The starting design is a 122-residue nanobody (VHH) that sits against helices and neighbouring loops of its target, a bacterial radical SAM protein. All structures and binding effects described here are computed, not measured.

Target sequence: MLMKIKEILAKTILTKTAISSFDYCINPYVGCGHGCRYCYASFMKRFTGHLEPWGEFIDIKVNAPYLLRKQLKRAKPGTIALSTVTDPYQPVEKKYQLTRKCLEVLLEAQFSINLLTRSALCLRDIDLFKRFKKIEIGLSITTHDEEIKKIFEPYSPSIRTRINTLRALHQEKIPTYVFIGPMLPLDPKPMATMLDGLVDEVLIDRMNYPNKVASVYHKAKLDEYLEENYFHLAGMELKERFEEKGVSVSMVF

Starting design: QVQLVETGGGLVQPGGSLRLSCTASGFTFSDYNMYWVRQAPGKGLEWLSGISHGGSYSSYARSVKGRFTISRDNAKNTLYLQMNSLQPDDTAVYFCVKKEHDKDSYKIKTYWGQGTQVTVSS

The binder's CDR2 loop gathers around target Glu240, on a helix, and hydrogen bonds to it through both backbone and side chains. CDR1 meets target Lys189, Leu233, Glu237 and Arg241, while CDR3 lies against target Tyr225 and reaches Asp145 and Ile148. Each variant is made from, and compared with, the parent sequence, meaning the best design so far.

## Variant 1: H53K

Problem: Binder His53, in CDR2, rests against target Glu240 and Arg241, with a backbone hydrogen bond to Glu240. Is H53K predicted to improve on the parent sequence?

Solution: No, it is a large predicted step backward, and the parent stays. No reliable bound arrangement emerges, so contacts cannot explain the loss. A flexible, positive lysine may be a poor substitute for a ring beside target Arg241.

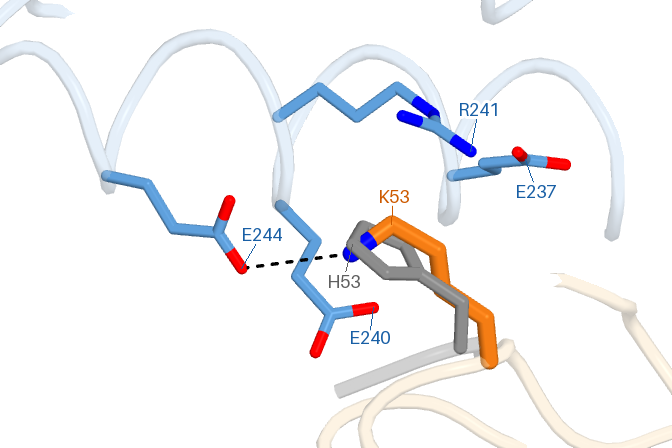
H53K is shown with the old side chain in gray, the new one in orange, and target Glu237, Glu240, Arg241 and Glu244 in blue. The close-ups each come from a single predicted structure, whose polar contacts are dashed; the description keeps to bonds found in a majority of the models.

## Variant 2: H53E

Problem: H53E puts a negative charge where binder His53 touches target Glu240 and Arg241. Is it harmful or helpful?

Solution: Very harmful, the prediction suggests, and the change is dropped. The binder's placement is again uncertain. Nearby target glutamates may repel the acid, but since both charges fare badly, loss of the ring is a plausible shared cause.

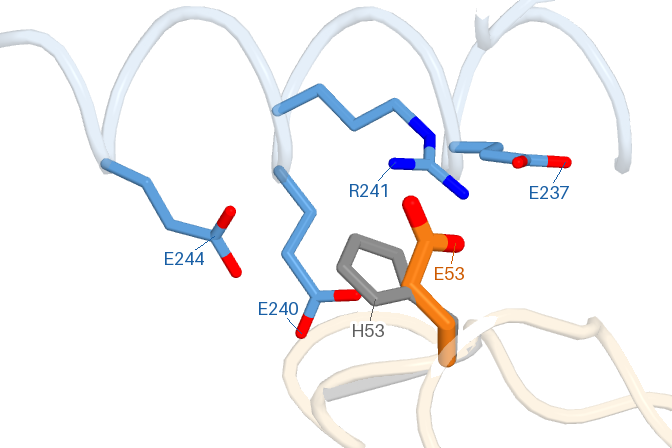
The H53E variant is laid onto the parent's pose beside target Glu237, Glu240, Arg241 and Glu244.

## Variant 3: S56R

Problem: Binder Ser56, in CDR2, touches target Glu240 and makes backbone and side-chain hydrogen bonds to it. Predict the consequence of S56R for target engagement.

Solution: Stronger engagement is predicted, and S56R joins the parent sequence. Arg56 gives up the hydroxyl's bond, keeps the other Glu240 contacts and forms a salt bridge with target Glu243, against which binder Tyr57 now also packs. The long, positive side chain probably helps by reaching an acid that serine cannot.

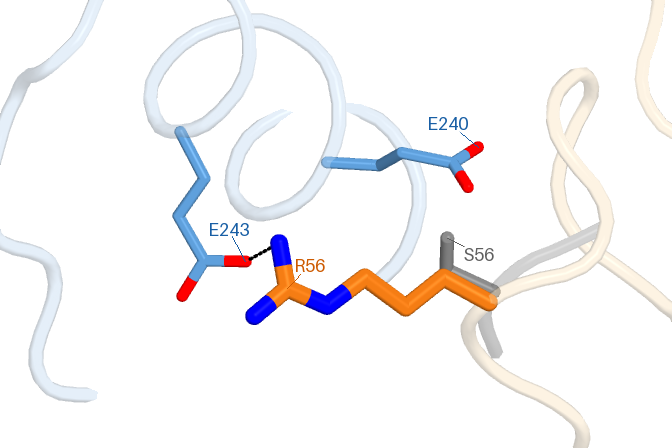
S56R is shown with target Glu240 and Glu243.

## Variant 4: Y106L

Problem: Binder Tyr106, in CDR3, lies against target Asp145, Ile148 and Leu222, with a hydrogen bond to Asp145 and a backbone one to Tyr225. Would you expect Y106L to be an improvement?

Solution: Yes, it is a predicted improvement and is carried forward. Leu106 keeps the backbone bond and nestles among target His144, Asp145, Ile148, Pro185 and Tyr225. The Asp145 hydrogen bond and Leu222 contact disappear, as does binder Ile108's backbone bond to target Glu224. A better nonpolar fit seems to outweigh these losses.

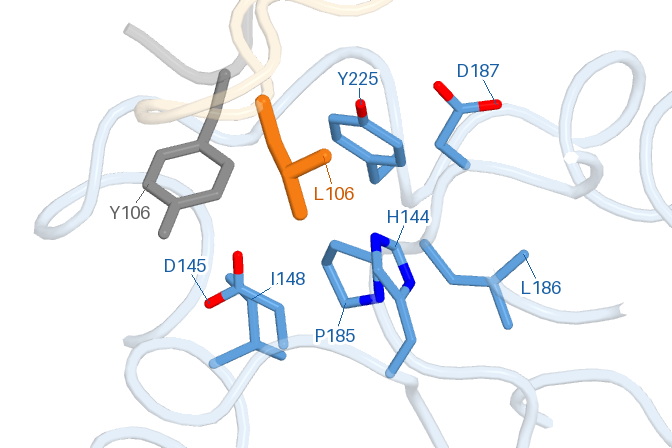
Y106L is shown among target His144, Asp145, Ile148, Pro185 and Tyr225.

## Variant 5: H53E

Problem: In the current parent, binder His53 still touches target Glu240 and Arg241, and now makes side-chain hydrogen bonds to Glu240 and Glu244. Is H53E harmful or helpful in this setting?

Solution: Harmful, by a wide computed margin, so histidine stays. No dependable complex is found. Glutamate cannot normally donate those hydrogen bonds, and the changes at positions 56 and 106 apparently do not compensate.

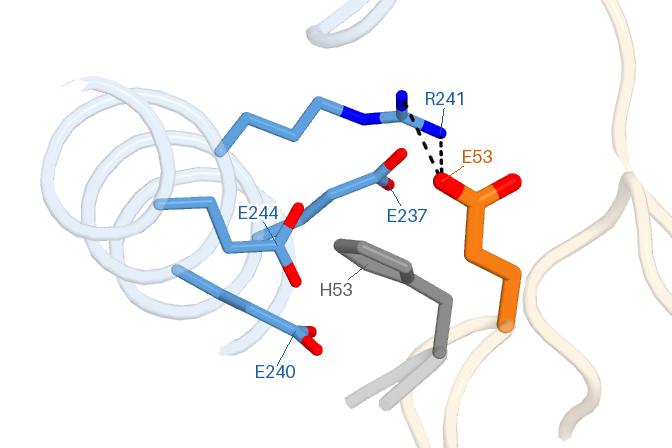
H53E is shown near target Glu237, Glu240, Arg241 and Glu244.

## Variant 6: L106F

Problem: Binder Leu106 sits among target His144, Asp145, Ile148, Pro185 and Tyr225. Predict how L106F affects engagement.

Solution: Engagement is expected to weaken, and leucine is kept. Phe106 retains all these neighbours and the backbone bond to Tyr225, and even adds target Leu186, so the contacts do not explain the result. Since tyrosine also trails leucine, a bulky, flat ring may fit this site less comfortably.

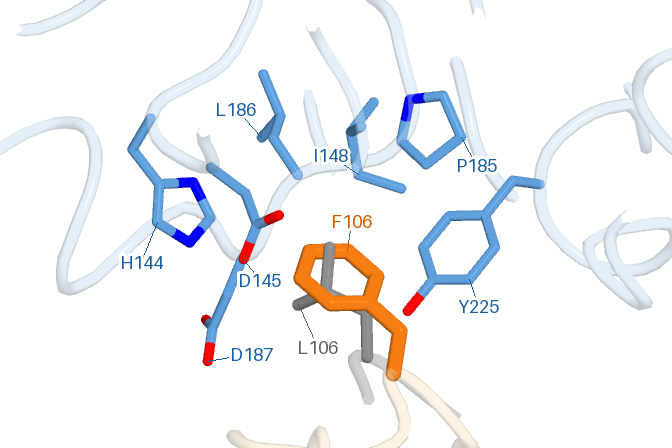
L106F is shown with target His144, Asp145, Ile148, Pro185, Leu186 and Tyr225.

## Variant 7: H101N

Problem: Binder His101, in CDR3, packs against target Asp187 and Tyr225 and hydrogen bonds to the latter. Is H101N predicted to be an improvement?

Solution: No, it is a long step backward in the prediction, and His101 remains. Asn101 preserves the hydrogen bond and the Asp187 contact, but neither it nor binder Leu106 packs against target Tyr225. The histidine ring probably supplies a supporting surface that a small amide cannot replace.

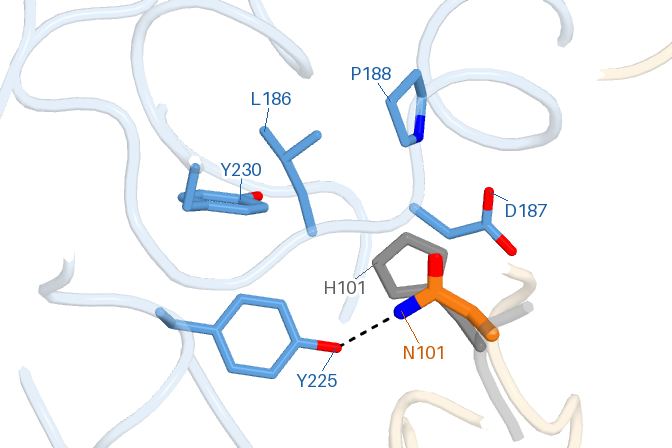
H101N is shown with target Leu186, Asp187, Pro188, Tyr225 and Tyr230.

## Variant 8: L106V

Problem: L106V shortens the binder side chain that touches target His144, Asp145, Ile148, Pro185 and Tyr225. Does it harm or help?

Solution: It is predicted to harm greatly, and the parent stands. The binder cannot be placed with confidence. Valine is nonpolar too, but it branches nearer the backbone and may fall short of the surface that leucine covers.

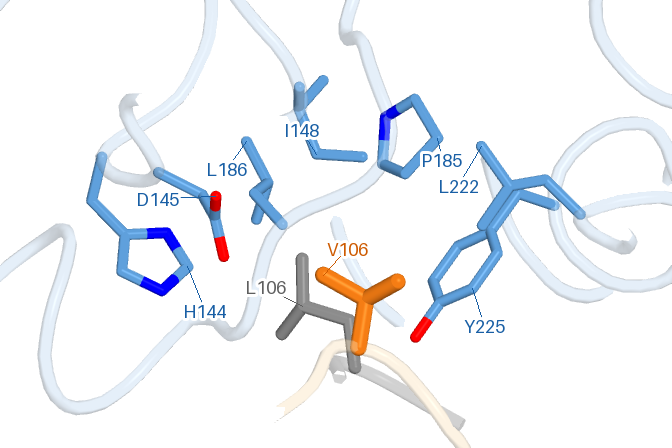
L106V is shown among target His144, Asp145, Ile148, Pro185, Leu222 and Tyr225.

## Variant 9: G50L

Problem: Binder Gly50, in CDR2, only grazes target Leu233 and Met236. Predict the consequence of G50L for engagement.

Solution: Much weaker engagement is predicted, so glycine stays. There is no trustworthy pose to inspect. Although leucine suits these nonpolar neighbours chemically, it may lack room, crowding either the target or the binder's own side chains.

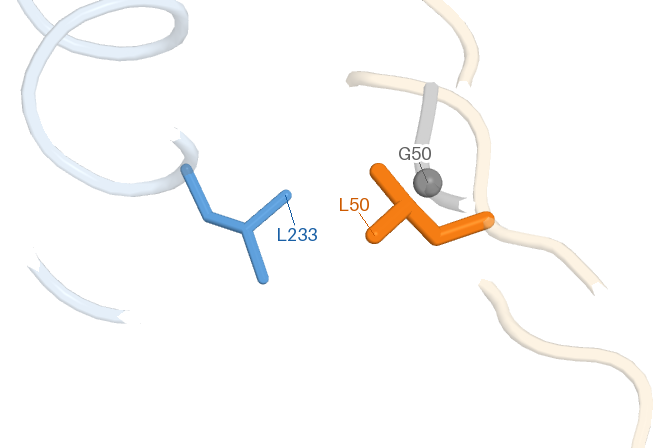
G50L is shown beside target Leu233.

## Variant 10: L106D

Problem: L106D places an acid where binder Leu106 meets target His144, Asp145, Ile148, Pro185 and Tyr225. Should this improve on the parent sequence?

Solution: No, it is a major computed setback and is discarded. The bound geometry is uncertain. Aspartate would presumably shed water to enter a partly nonpolar site, only to face the like charge of target Asp145.

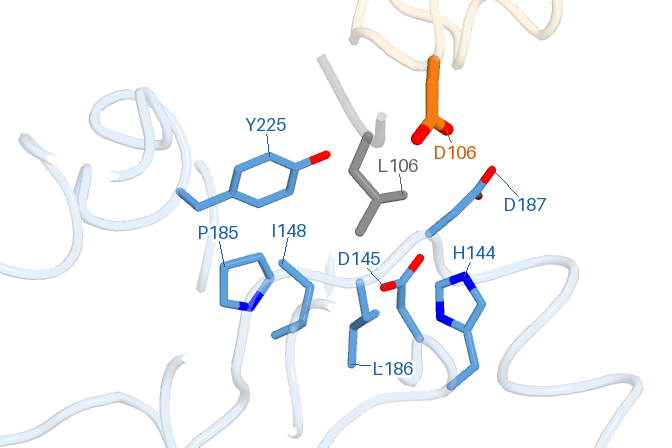
The L106D variant is laid onto the parent's pose among target His144, Asp145, Ile148, Pro185 and Tyr225.

## Variant 11: G55L

Problem: Binder Gly55, in CDR2, makes a backbone hydrogen bond to target Glu240. Is G55L harmful or helpful?

Solution: Severely harmful, as modelled, and the parent is unchanged. No convincing complex emerges. Glycine allows backbone angles that are costly for leucine, and the loop may need them to turn around target Glu240.

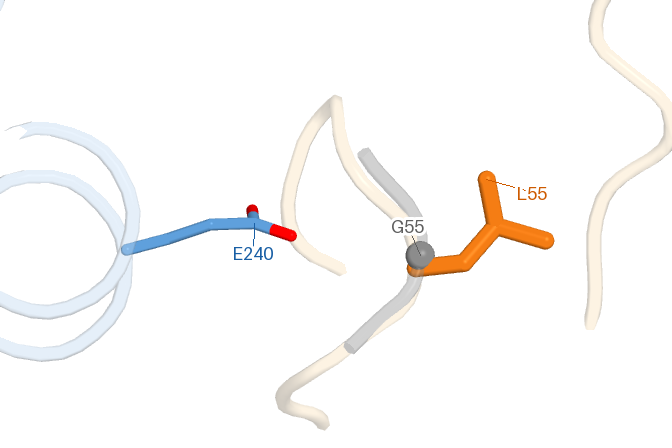
G55L is shown next to target Glu240.

## Variant 12: H53Y

Problem: Binder His53 rests against target Glu240 and Arg241 and hydrogen bonds to Glu240 and Glu244. Predict what H53Y does to engagement.

Solution: Engagement is expected to strengthen, and H53Y enters the parent sequence. Tyr53 lies along target Glu237, Glu240, Arg241 and Glu244, hydrogen bonding to Glu244 and the backbone of Arg241. Hydrogen bonds to target Glu240 from binder positions 53, 55 and 56 are lost, as is binder Tyr57's packing against target Glu243. The larger, neutral ring probably repays this by covering more of the helix while still offering a polar tip.

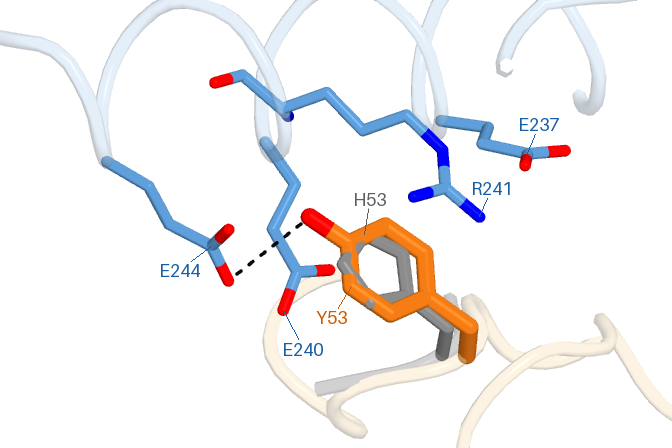
H53Y is shown with target Glu237, Glu240, Arg241 and Glu244.

## Variant 13: S52T

Problem: Binder Ser52, in CDR2, hydrogen bonds to target Glu240. Is S52T predicted to be an improvement?

Solution: Yes, the prediction improves, and the change is kept. Thr52 preserves the bond and adds contact with target Met236, although binder framework residue Trp47 loses touch with target Leu233. Threonine's extra methyl group likely adds nonpolar packing while its hydroxyl does serine's job.

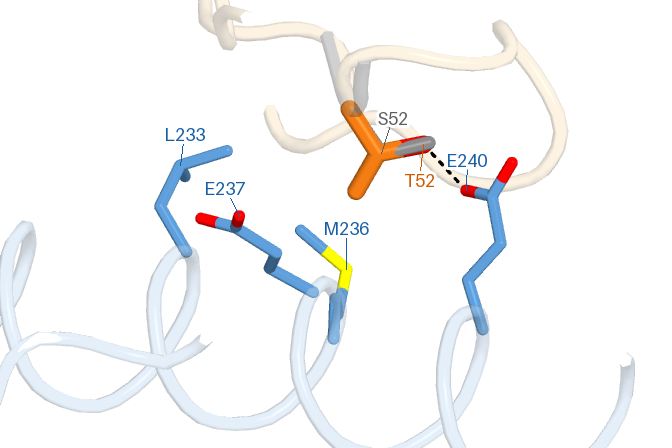
S52T is shown with target Leu233, Met236, Glu237 and Glu240.

## Variant 14: Y53K

Problem: Binder Tyr53 spans target Glu237, Glu240, Arg241 and Glu244. Is Y53K harmful or helpful on this mostly acidic patch?

Solution: Very harmful, according to the prediction, so tyrosine stays. Lys53 forms a salt bridge with target Glu244 and a backbone bond to Glu240, but packs only against Arg241, close to its positive charge. Binder Asp31 loses its salt bridge with target Lys189, and binder Leu106 loses contact with target His144. Binder Trp47, Gly55 and Ser59 regain contacts, but lost ring packing and charge repulsion probably count for more.

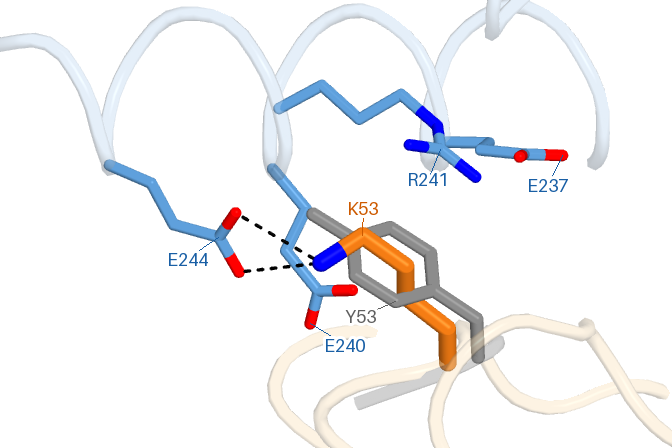
Y53K is shown near target Glu237, Glu240, Arg241 and Glu244.

## What this target wants

The best design carries S52T/H53Y/S56R/Y106L. It is predicted to bind far better than the start, and its interface is modelled with confidence.

Final sequence: QVQLVETGGGLVQPGGSLRLSCTASGFTFSDYNMYWVRQAPGKGLEWLSGITYGGRYSSYARSVKGRFTISRDNAKNTLYLQMNSLQPDDTAVYFCVKKEHDKDSLKIKTYWGQGTQVTVSS

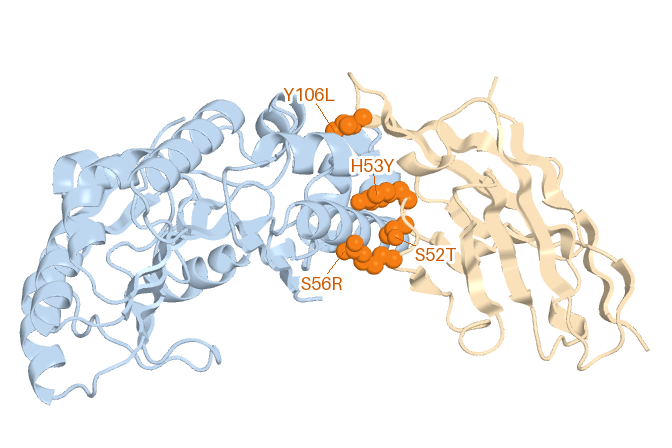
The whole final complex is shown with the target in pale blue, the binder in pale orange and the S52T/H53Y/S56R/Y106L side chains as orange spheres.

Along the target helix from Met236 to Glu244, the predictions favor a CDR2 that combines packing with polar bonds. Threonine at binder position 52 serves both target Met236 and Glu240, a hydrogen-bonding ring at 53 (tyrosine over histidine) covers the helix, and arginine at 56 reaches target Glu243. In CDR3, they favor histidine at 101 against target Tyr225 and a medium-sized nonpolar side chain, leucine, at 106. Binder Asp31, Asn33, Tyr35, Tyr57 and Ile108 also form part of the modelled interface, though no variant tests them.

The predictions disfavor lysine or glutamate at binder position 53, leucine in place of Gly50 or Gly55, and asparagine at 101. At 106, aromatic rings trail leucine, and valine or aspartate trails it badly. Overall, they favor side chains whose shape fits the site, and an added contact or salt bridge is not enough by itself.